The target was a hydrogenase accessory protein from Hyphomicrobiales.

Target sequence: MPPVAAPDLHPLVRRLSEAGAWPSVETLEDAATLDARDHFLFLPSHGKAHLESPDIAVVLPELVKALGGSEAIGIAIAGPKAEAALRETMSLALPAIVVLRAGQPVGAIARMRDWDEYLDKLRALLAAPSAATH

Starting nanobody (VHH), numbered sequentially along the chain: QVQLVESGGGMVQPGGSLRLSCAASGFSFSNSYMSWVRRAPGKGPEWVSSILSMGDVTLYADSVKGRFTISRDNAKNTLYLQMNSLKPEDTALYYCAKARSLFTPILSDWGQGTQVTVSS

The two are predicted to dock like this:
């Protein structure tokens, strides 16, 4: 069993995910166990520190508030395996947000963005019934 | 063009207060993250505080928590920093910035700065 002593998450990312009780998606199969809401799945750049990871973690709950509220949109955080799989499958720069619908990726936004860009892109993904890209 | 103009600096004694203002133009202020960054004599830039676009999330460096308050008025395109309980180590040139990062002094655009000097 590997030791878990060294943090693979920025401390603020861990604190916010714990305070928000964000479900962990450890494998892609775990995404199917999320509730029926669309989810913003946070890919926090496990094991490779990135300056933007805490930035996105701070902004993520505010994006949910602006785009429909926690009753309509859930937040989840990817574990290292799910993150690596999505990074490769979707060719994503990390950290990133992946929009999930019924456990399936609808699209993604890589890296920290200005507020209006996040709103525009995420609103479009939430509205698209089957959009895979944006 | 992004323009950021800081004001409100000056000389104060330790324990004093100052309120900095930053007038912003040339970009969508209400859709931008904003920060204060300071540069003390002989030191590199230090992130002080950030505020999200709606003003309801504020972030502070440990060195200023409880003493400084960041705020914004999106109707006036103005960013503020209320500085209380000032210490000599707060002496610096203070910059308003359109933030790219919320926790570091890596910024997309900078103002000219306003000098704050805290001495007895």
């Amino acid at each position: 069993m590997p030791p878990v002593a060294a943090p693979d998450l920025h401390p603020l990312v861990r604190r916010l995910s714990e305070a928000g009780a964000w479900p962990s998606v450890e494998t892609l199969e775990d995404a199917a166990t999320l509730d029926a809401r669309d989810h913003f799945l946070f890919l926090p750049s496990h094991g490779k520190a990135h300056l933007e990871s805490p930035d996105i973690a701070v902004v993520l709950p505010e994006l949910v508030k602006a785009l429909g509220g926690s009753e309509a949109i859930g937040i989840a955080i990817a574990g290292p395996k799910a993150e690596a799989a999505l990074r490769e499958t979707m060719s994503l720069a990390l950290p990133a947000i992946v929009v999930l619908r019924a456990g399936q990726p609808v699209g993604a936004i890589a890296r920290m963005r200005d507020w209006d860009e996040y709103l525009d892109k995420l609103r479009a993904l939430l509205a698209a019934p089957s959009a895979a890209t944006h | 063009q992004v323009q950021l103009v800081e004001s409100g600096g000056g000389m104060v004694q330790p324990g004093g207060s100052l309120r900095l203002s930053c007038a912003a133009s040339g970009f969508s202020f209400s859709n931008s993250y904003m920060s204060w960054v300071r540069r003390a004599p002989g030191k590199g830039p230090e992130w002080v505080s950030s505020i999200l676009s709606m003003g309801d999330v504020t972030l502070y460096a440990d060195s200023v928590k409880g003493r400084f308050t960041i705020s914004r008025d999106n109707a006036k395109n103005t960013l503020y920093l209320q500085m209380n309980s000032l210490k000599p180590e707060d002496t610096a040139l203070y910059y308003c910035a359109k933030a790219r990062s919320l926790f570091t002094p890596i910024l997309s655009d900078w103002g000219q700065g306003t000098q704050v000097t805290v001495s007895s």

All structures and all effects of mutations were inferred from computational predictions, and none was measured.

Introduced into the starting nanobody, which served as the first reference, L102H was a large setback for predicted binding. In CDR3, L102 had rested against target D55, V58 and M112, with a backbone hydrogen bond to D55. The histidine mutant could not be placed reliably on the target, perhaps because a polar ring suited the valine and methionine poorly.

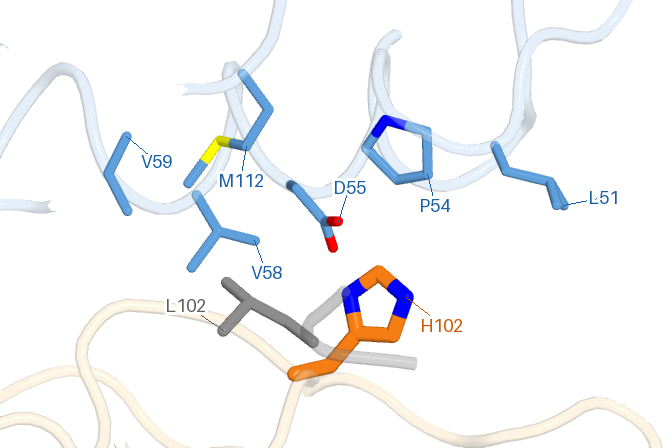
L102H near target D55, V58 and M112, with the old side chain in gray, the new one in orange and target residues in blue. These views use one predicted model apiece and draw its polar contacts as dashes; the text counts only contacts that most of the models share.

The next mutant carried F103K. Relative to the reference, its predicted affinity was sharply lowered. The ring of F103, also in CDR3, had lain against target L12, P54, D55 and V58, and with lysine no dependable binding mode emerged. A possible attraction to D55 apparently could not replace an aromatic ring on this mostly nonpolar patch.

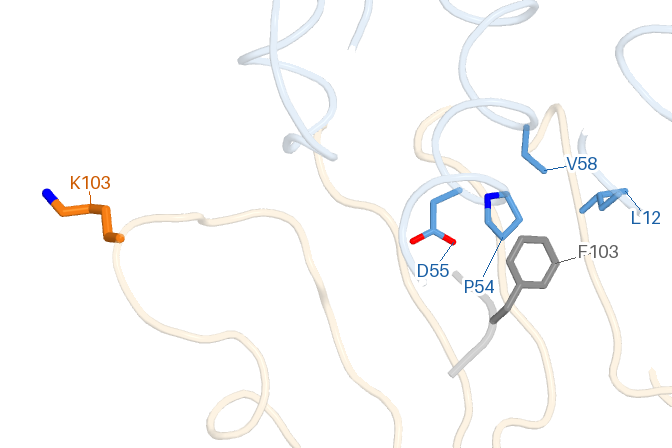
F103K laid onto the reference pose, with target L12, P54, D55 and V58.

The complex formed with the N31S mutant was predicted to be about as tight as the reference complex. N31 in CDR1 had leaned on target D116, whereas the shorter serine only grazed W115 and D116. That packing therefore seemed to contribute little, and the mutation was not kept.

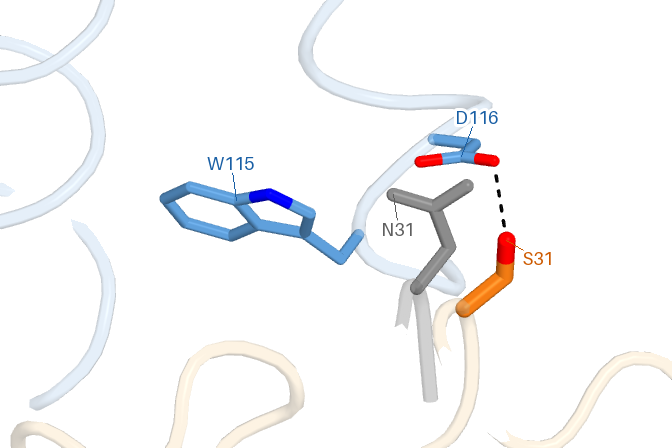
N31S beside target W115 and D116.

Set against the reference, the V57I mutant was predicted to bind far more weakly. V57 in CDR2 had sat against target E62. Isoleucine is larger by only a methylene group, yet the mutant had no well-defined position on the target. The site may have had little spare room, although the contacts alone did not explain so large a loss.

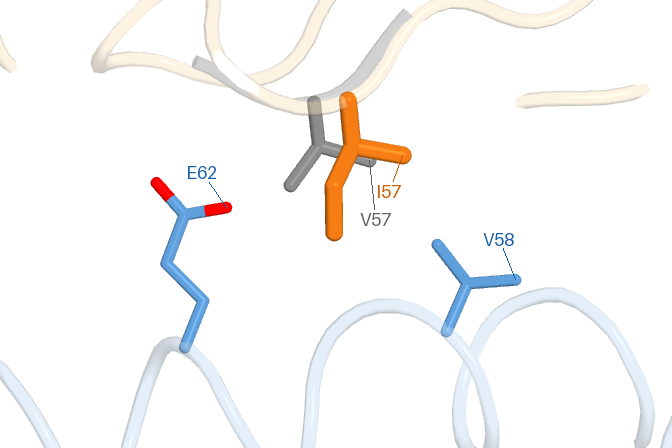
V57I with target V58 and E62.

When S53T was made, predicted binding went up by a wide margin. This CDR2 position met target W115 both as serine and as threonine. Elsewhere, binder R100 gained a salt bridge to target D114, and binder N31 lost its packing against D116. Threonine's extra methyl group may have fitted the tryptophan more snugly or steadied the loop, though such effects could not be separated from the shifts elsewhere. The S53T mutant became the reference.

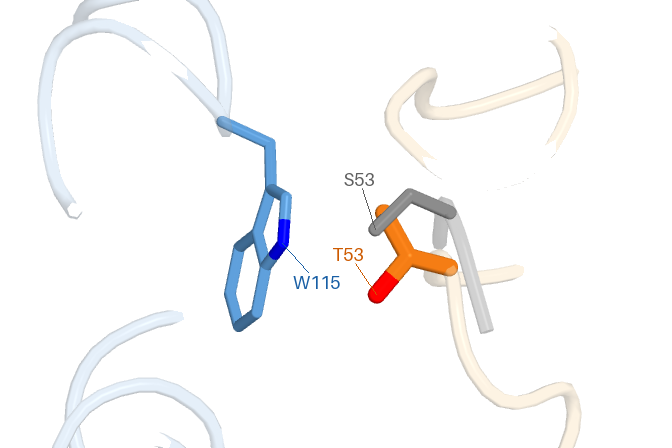
S53T next to target W115.

The binder with L52V was a much weaker predicted hit than the new reference. L52 in CDR2 had reached across V58, V59 and E62 on a target helix, and with valine the docking became uncertain. Valine is also hydrophobic, but it is shorter and branches closer to the backbone, which suggested that reach and shape mattered here.

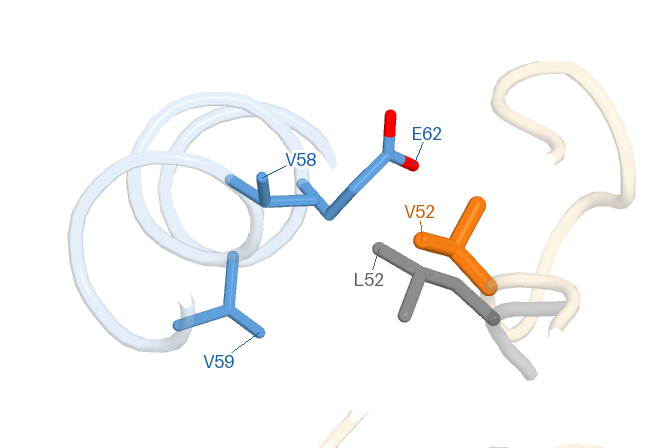
L52V with target V58, V59 and E62.

Placed in the reference, R100W was a setback for modelled binding. R100 in CDR3 had lain along target R113 and formed the salt bridge to D114. Tryptophan kept neither interaction and only brushed target D55 and M112. The large neutral ring apparently found no packing to make up for what arginine had supplied, so R100 stayed.

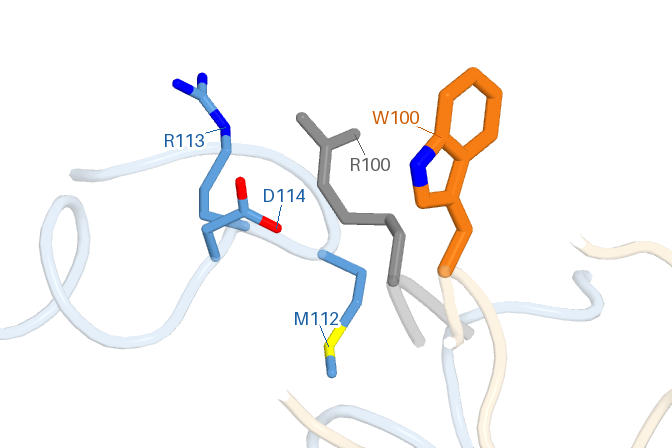
R100W near target M112, R113 and D114.

With L52Y, computed affinity fell far below that of the reference. Leucine had fitted against target V58, V59 and E62, but the tyrosine mutant gave no trustworthy complex. A rigid phenol ring may have been too bulky for the space against the helix. Together with L52V, this pointed to a site that tolerated neither a shorter nor a much larger side chain.

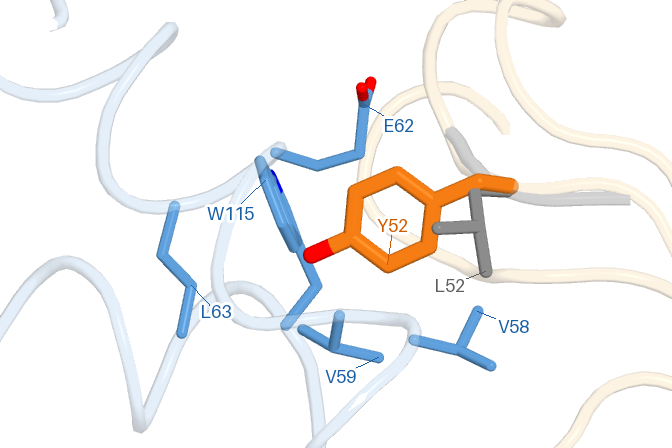
L52Y superimposed on the reference pose, among target V58, V59, E62, L63 and W115.

The complex bearing Y33L was predicted to be much looser than the reference complex. Y33 in CDR1 had nestled among target V59, M112, D114 and W115 and hydrogen-bonded to the backbone of R113. Leucine has neither the broad ring nor the hydroxyl, and their loss probably explained why this mutant found no settled position.

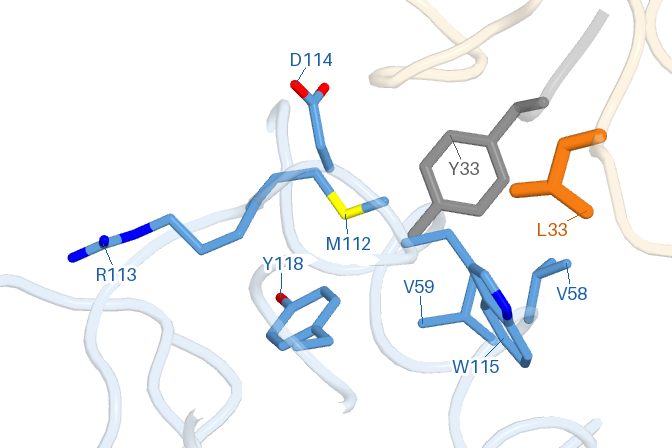
Y33L with target V59, the M112 to W115 stretch and Y118.

Compared with the reference, the Y33I mutant was also expected to bind far more weakly. Its placement was too uncertain for new contacts to be read. Like leucine, isoleucine could offer no side-chain hydrogen bond to target R113 and no flat face to the residues around it. Hydrophobic character alone appeared insufficient at this position.

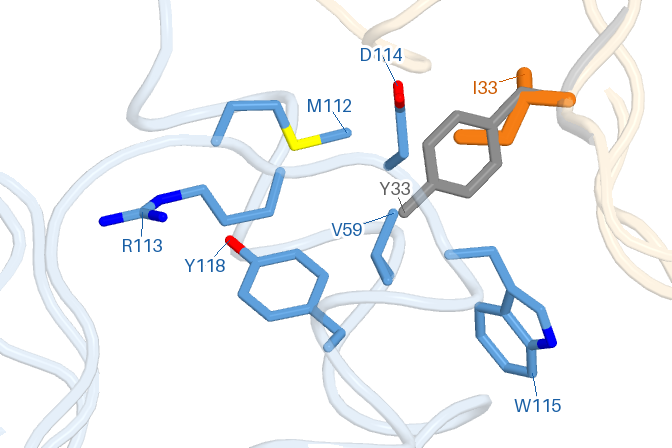
Y33I laid onto the reference pose, near target V59, M112 to W115 and Y118.

On making M54S, predicted binding went up. In CDR2, both methionine and serine made only glancing contact with target E62. Salt bridges from binder D56 to target K65 and from binder R100 to target D114 were lost, so the contacts did not account for the gain. A small polar residue may simply have suited a position where methionine had little to pack against. M54S joined S53T in the reference.

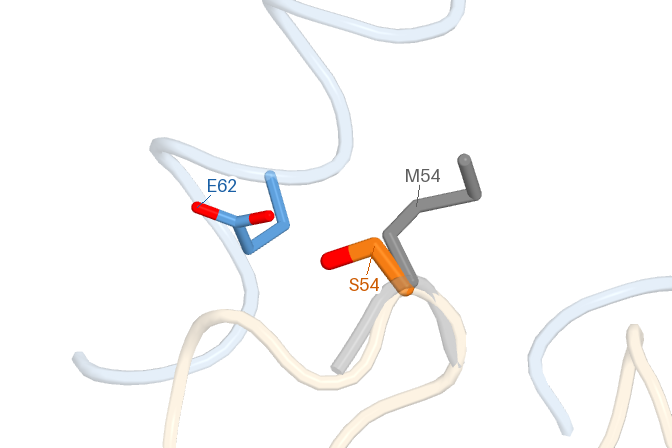
M54S beside target E62.

The binder with T53F made a far weaker candidate than the reference in the prediction. Phenylalanine still met target W115, as threonine had, but binder L102 lost its packing against target M112. The bulky ring may have shifted the nanobody enough to disturb CDR3, outweighing any benefit of an aromatic neighbour for the tryptophan.

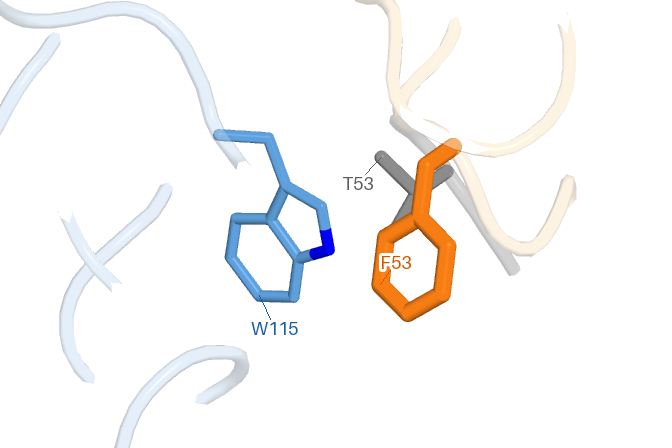
T53F next to target W115.

Introduced into the reference, A99S was a neutral change for predicted binding. A99 in CDR3 had only skimmed target D114, and serine made no consistent contact with the target. The neighbouring binder residue R100 gained packing against target M112 and R113, with no evident net benefit. Alanine was retained.

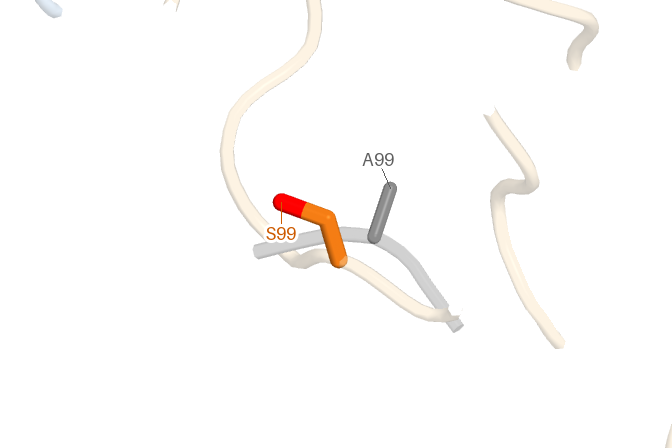
A99S, with no target residue close enough to be drawn.

Next came T53P, which raised predicted affinity relative to the reference. Proline kept the contact with target W115, and the adjacent binder S54 gained a hydrogen bond to target E62. Proline's compact ring offers nonpolar surface and restricts the backbone, which may have held the serine in a useful orientation. This fitted the other results at position 53, where a little added carbon helped and a large ring hurt. The mutant carrying P53 and S54 became the reference.

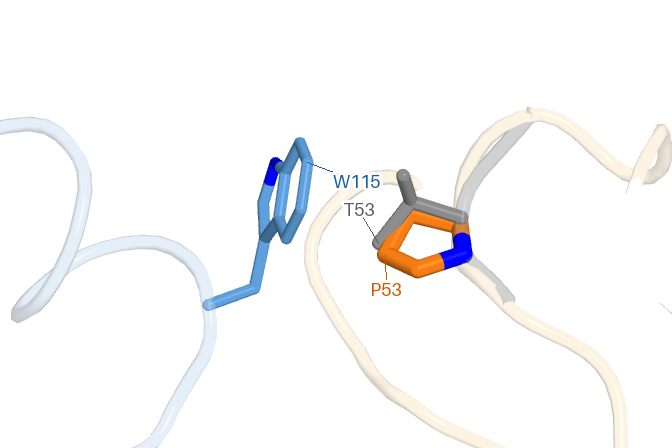
T53P next to target W115.

The complex formed with L52Y, now on the P53 and S54 background, was predicted to be far looser than that of the reference. L52 had still covered target V58, V59 and E62, and tyrosine again left the binding mode unresolved. The neighbouring changes in CDR2 had apparently made no room for the ring.

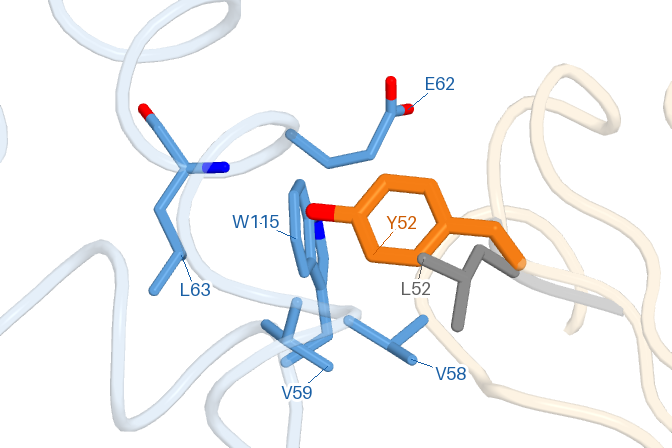
L52Y overlaid on the reference pose, with target V58, V59, E62, L63 and W115.

Against the reference, the L102R mutant was computed to bind much more weakly. Leucine had packed against target D55, V58 and M112 while its backbone bonded to D55, and arginine yielded no credible arrangement. Although it might have paired with the aspartate, it fared poorly, as histidine had. Both results suggested a need for a nonpolar side chain here.

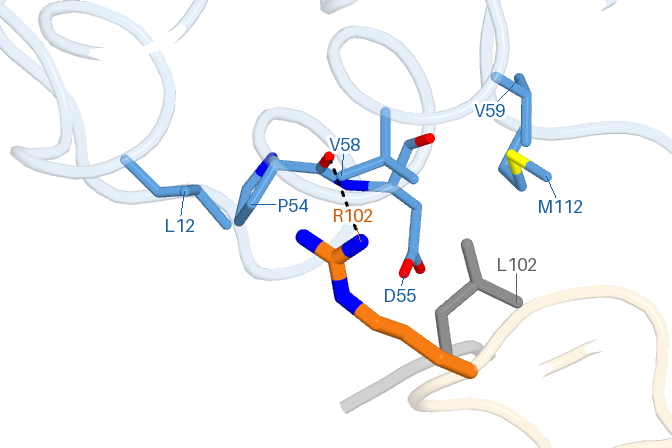
L102R among target L12, P54, D55, V58, V59 and M112.

When L59R was made, expected binding went down steeply. L59 in CDR2 had rested on target V58, and the arginine mutant could not be docked with any certainty. Binder L52, L102 and F103 also gathered around that valine, so the mutation probably put a charge into a shared hydrophobic cluster.

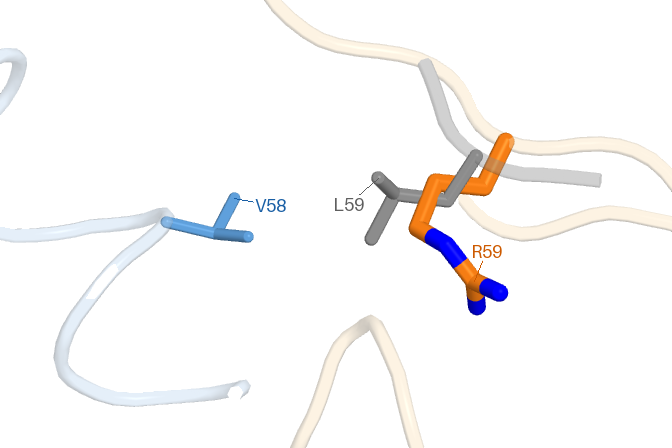
L59R beside target V58.

The binder with Y33L, made this time alongside P53 and S54, was a far weaker predicted hit than the reference. Tyrosine had kept its packing against target V59, M112, D114 and W115 and its hydrogen bond to the R113 backbone. With leucine there was again no reliable complex, suggesting that the gains in CDR2 had not eased the dependence on Y33.

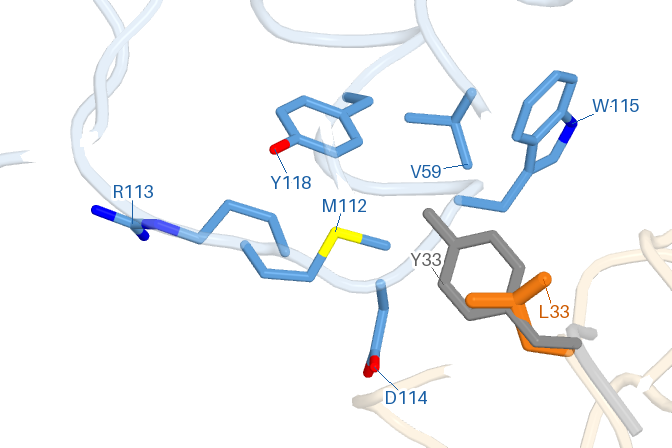
Y33L with target V59, M112 to W115 and Y118.

The best design overall differed from the start by S53P, reached by way of threonine, and M54S. It was predicted to bind far better than the starting nanobody, and its interface was modelled with confidence.

Final sequence: QVQLVESGGGMVQPGGSLRLSCAASGFSFSNSYMSWVRRAPGKGPEWVSSILPSGDVTLYADSVKGRFTISRDNAKNTLYLQMNSLKPEDTALYYCAKARSLFTPILSDWGQGTQVTVSS

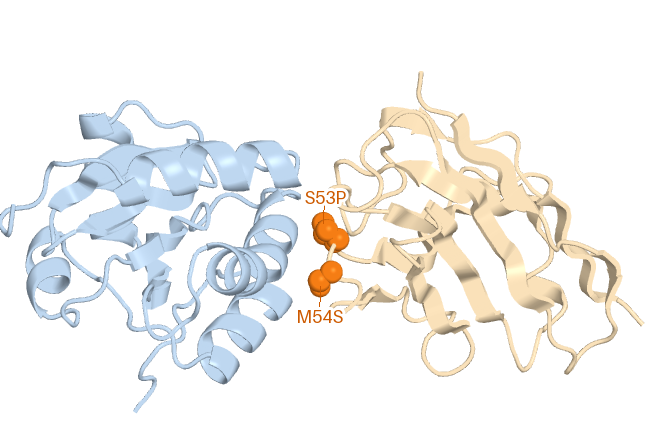
The whole final complex, with the target in pale blue, the binder in pale orange and the side chains that differ from the start as orange spheres.

Taken together, the predictions favored a binder that covered the target's helical surface from P54 to E62 and the neighbouring M112 to W115 segment with closely fitting, mostly nonpolar side chains. Binder position 33 called for tyrosine, with a ring for packing and a hydroxyl able to reach the backbone of target R113. Leucines at 52, 59 and 102 and phenylalanine at 103 surrounded target V58, while valine at 57 lay against target E62. Every substitution tried at these positions was strongly disfavored.

The room for improvement lay in CDR2. Position 53 did best with a compact side chain offering some nonpolar surface to target W115, with proline ahead of threonine and threonine ahead of serine. At 54, serine was preferred to methionine, and beside proline it hydrogen-bonded to target E62. Serine at 31 or 99 made little difference. Arginine at 100 was preferred to tryptophan, although the best design did without its salt bridge.

The predictions argued against charged or polar replacements at 59, 102 and 103, even positive ones near the target's acidic D55, and against aliphatic substitutes for Y33. They also disfavored large aromatic rings at 52 and 53. Even the conservative changes L52V and V57I were costly, so this surface appeared to require a close match in size and shape as well as in hydrophobicity.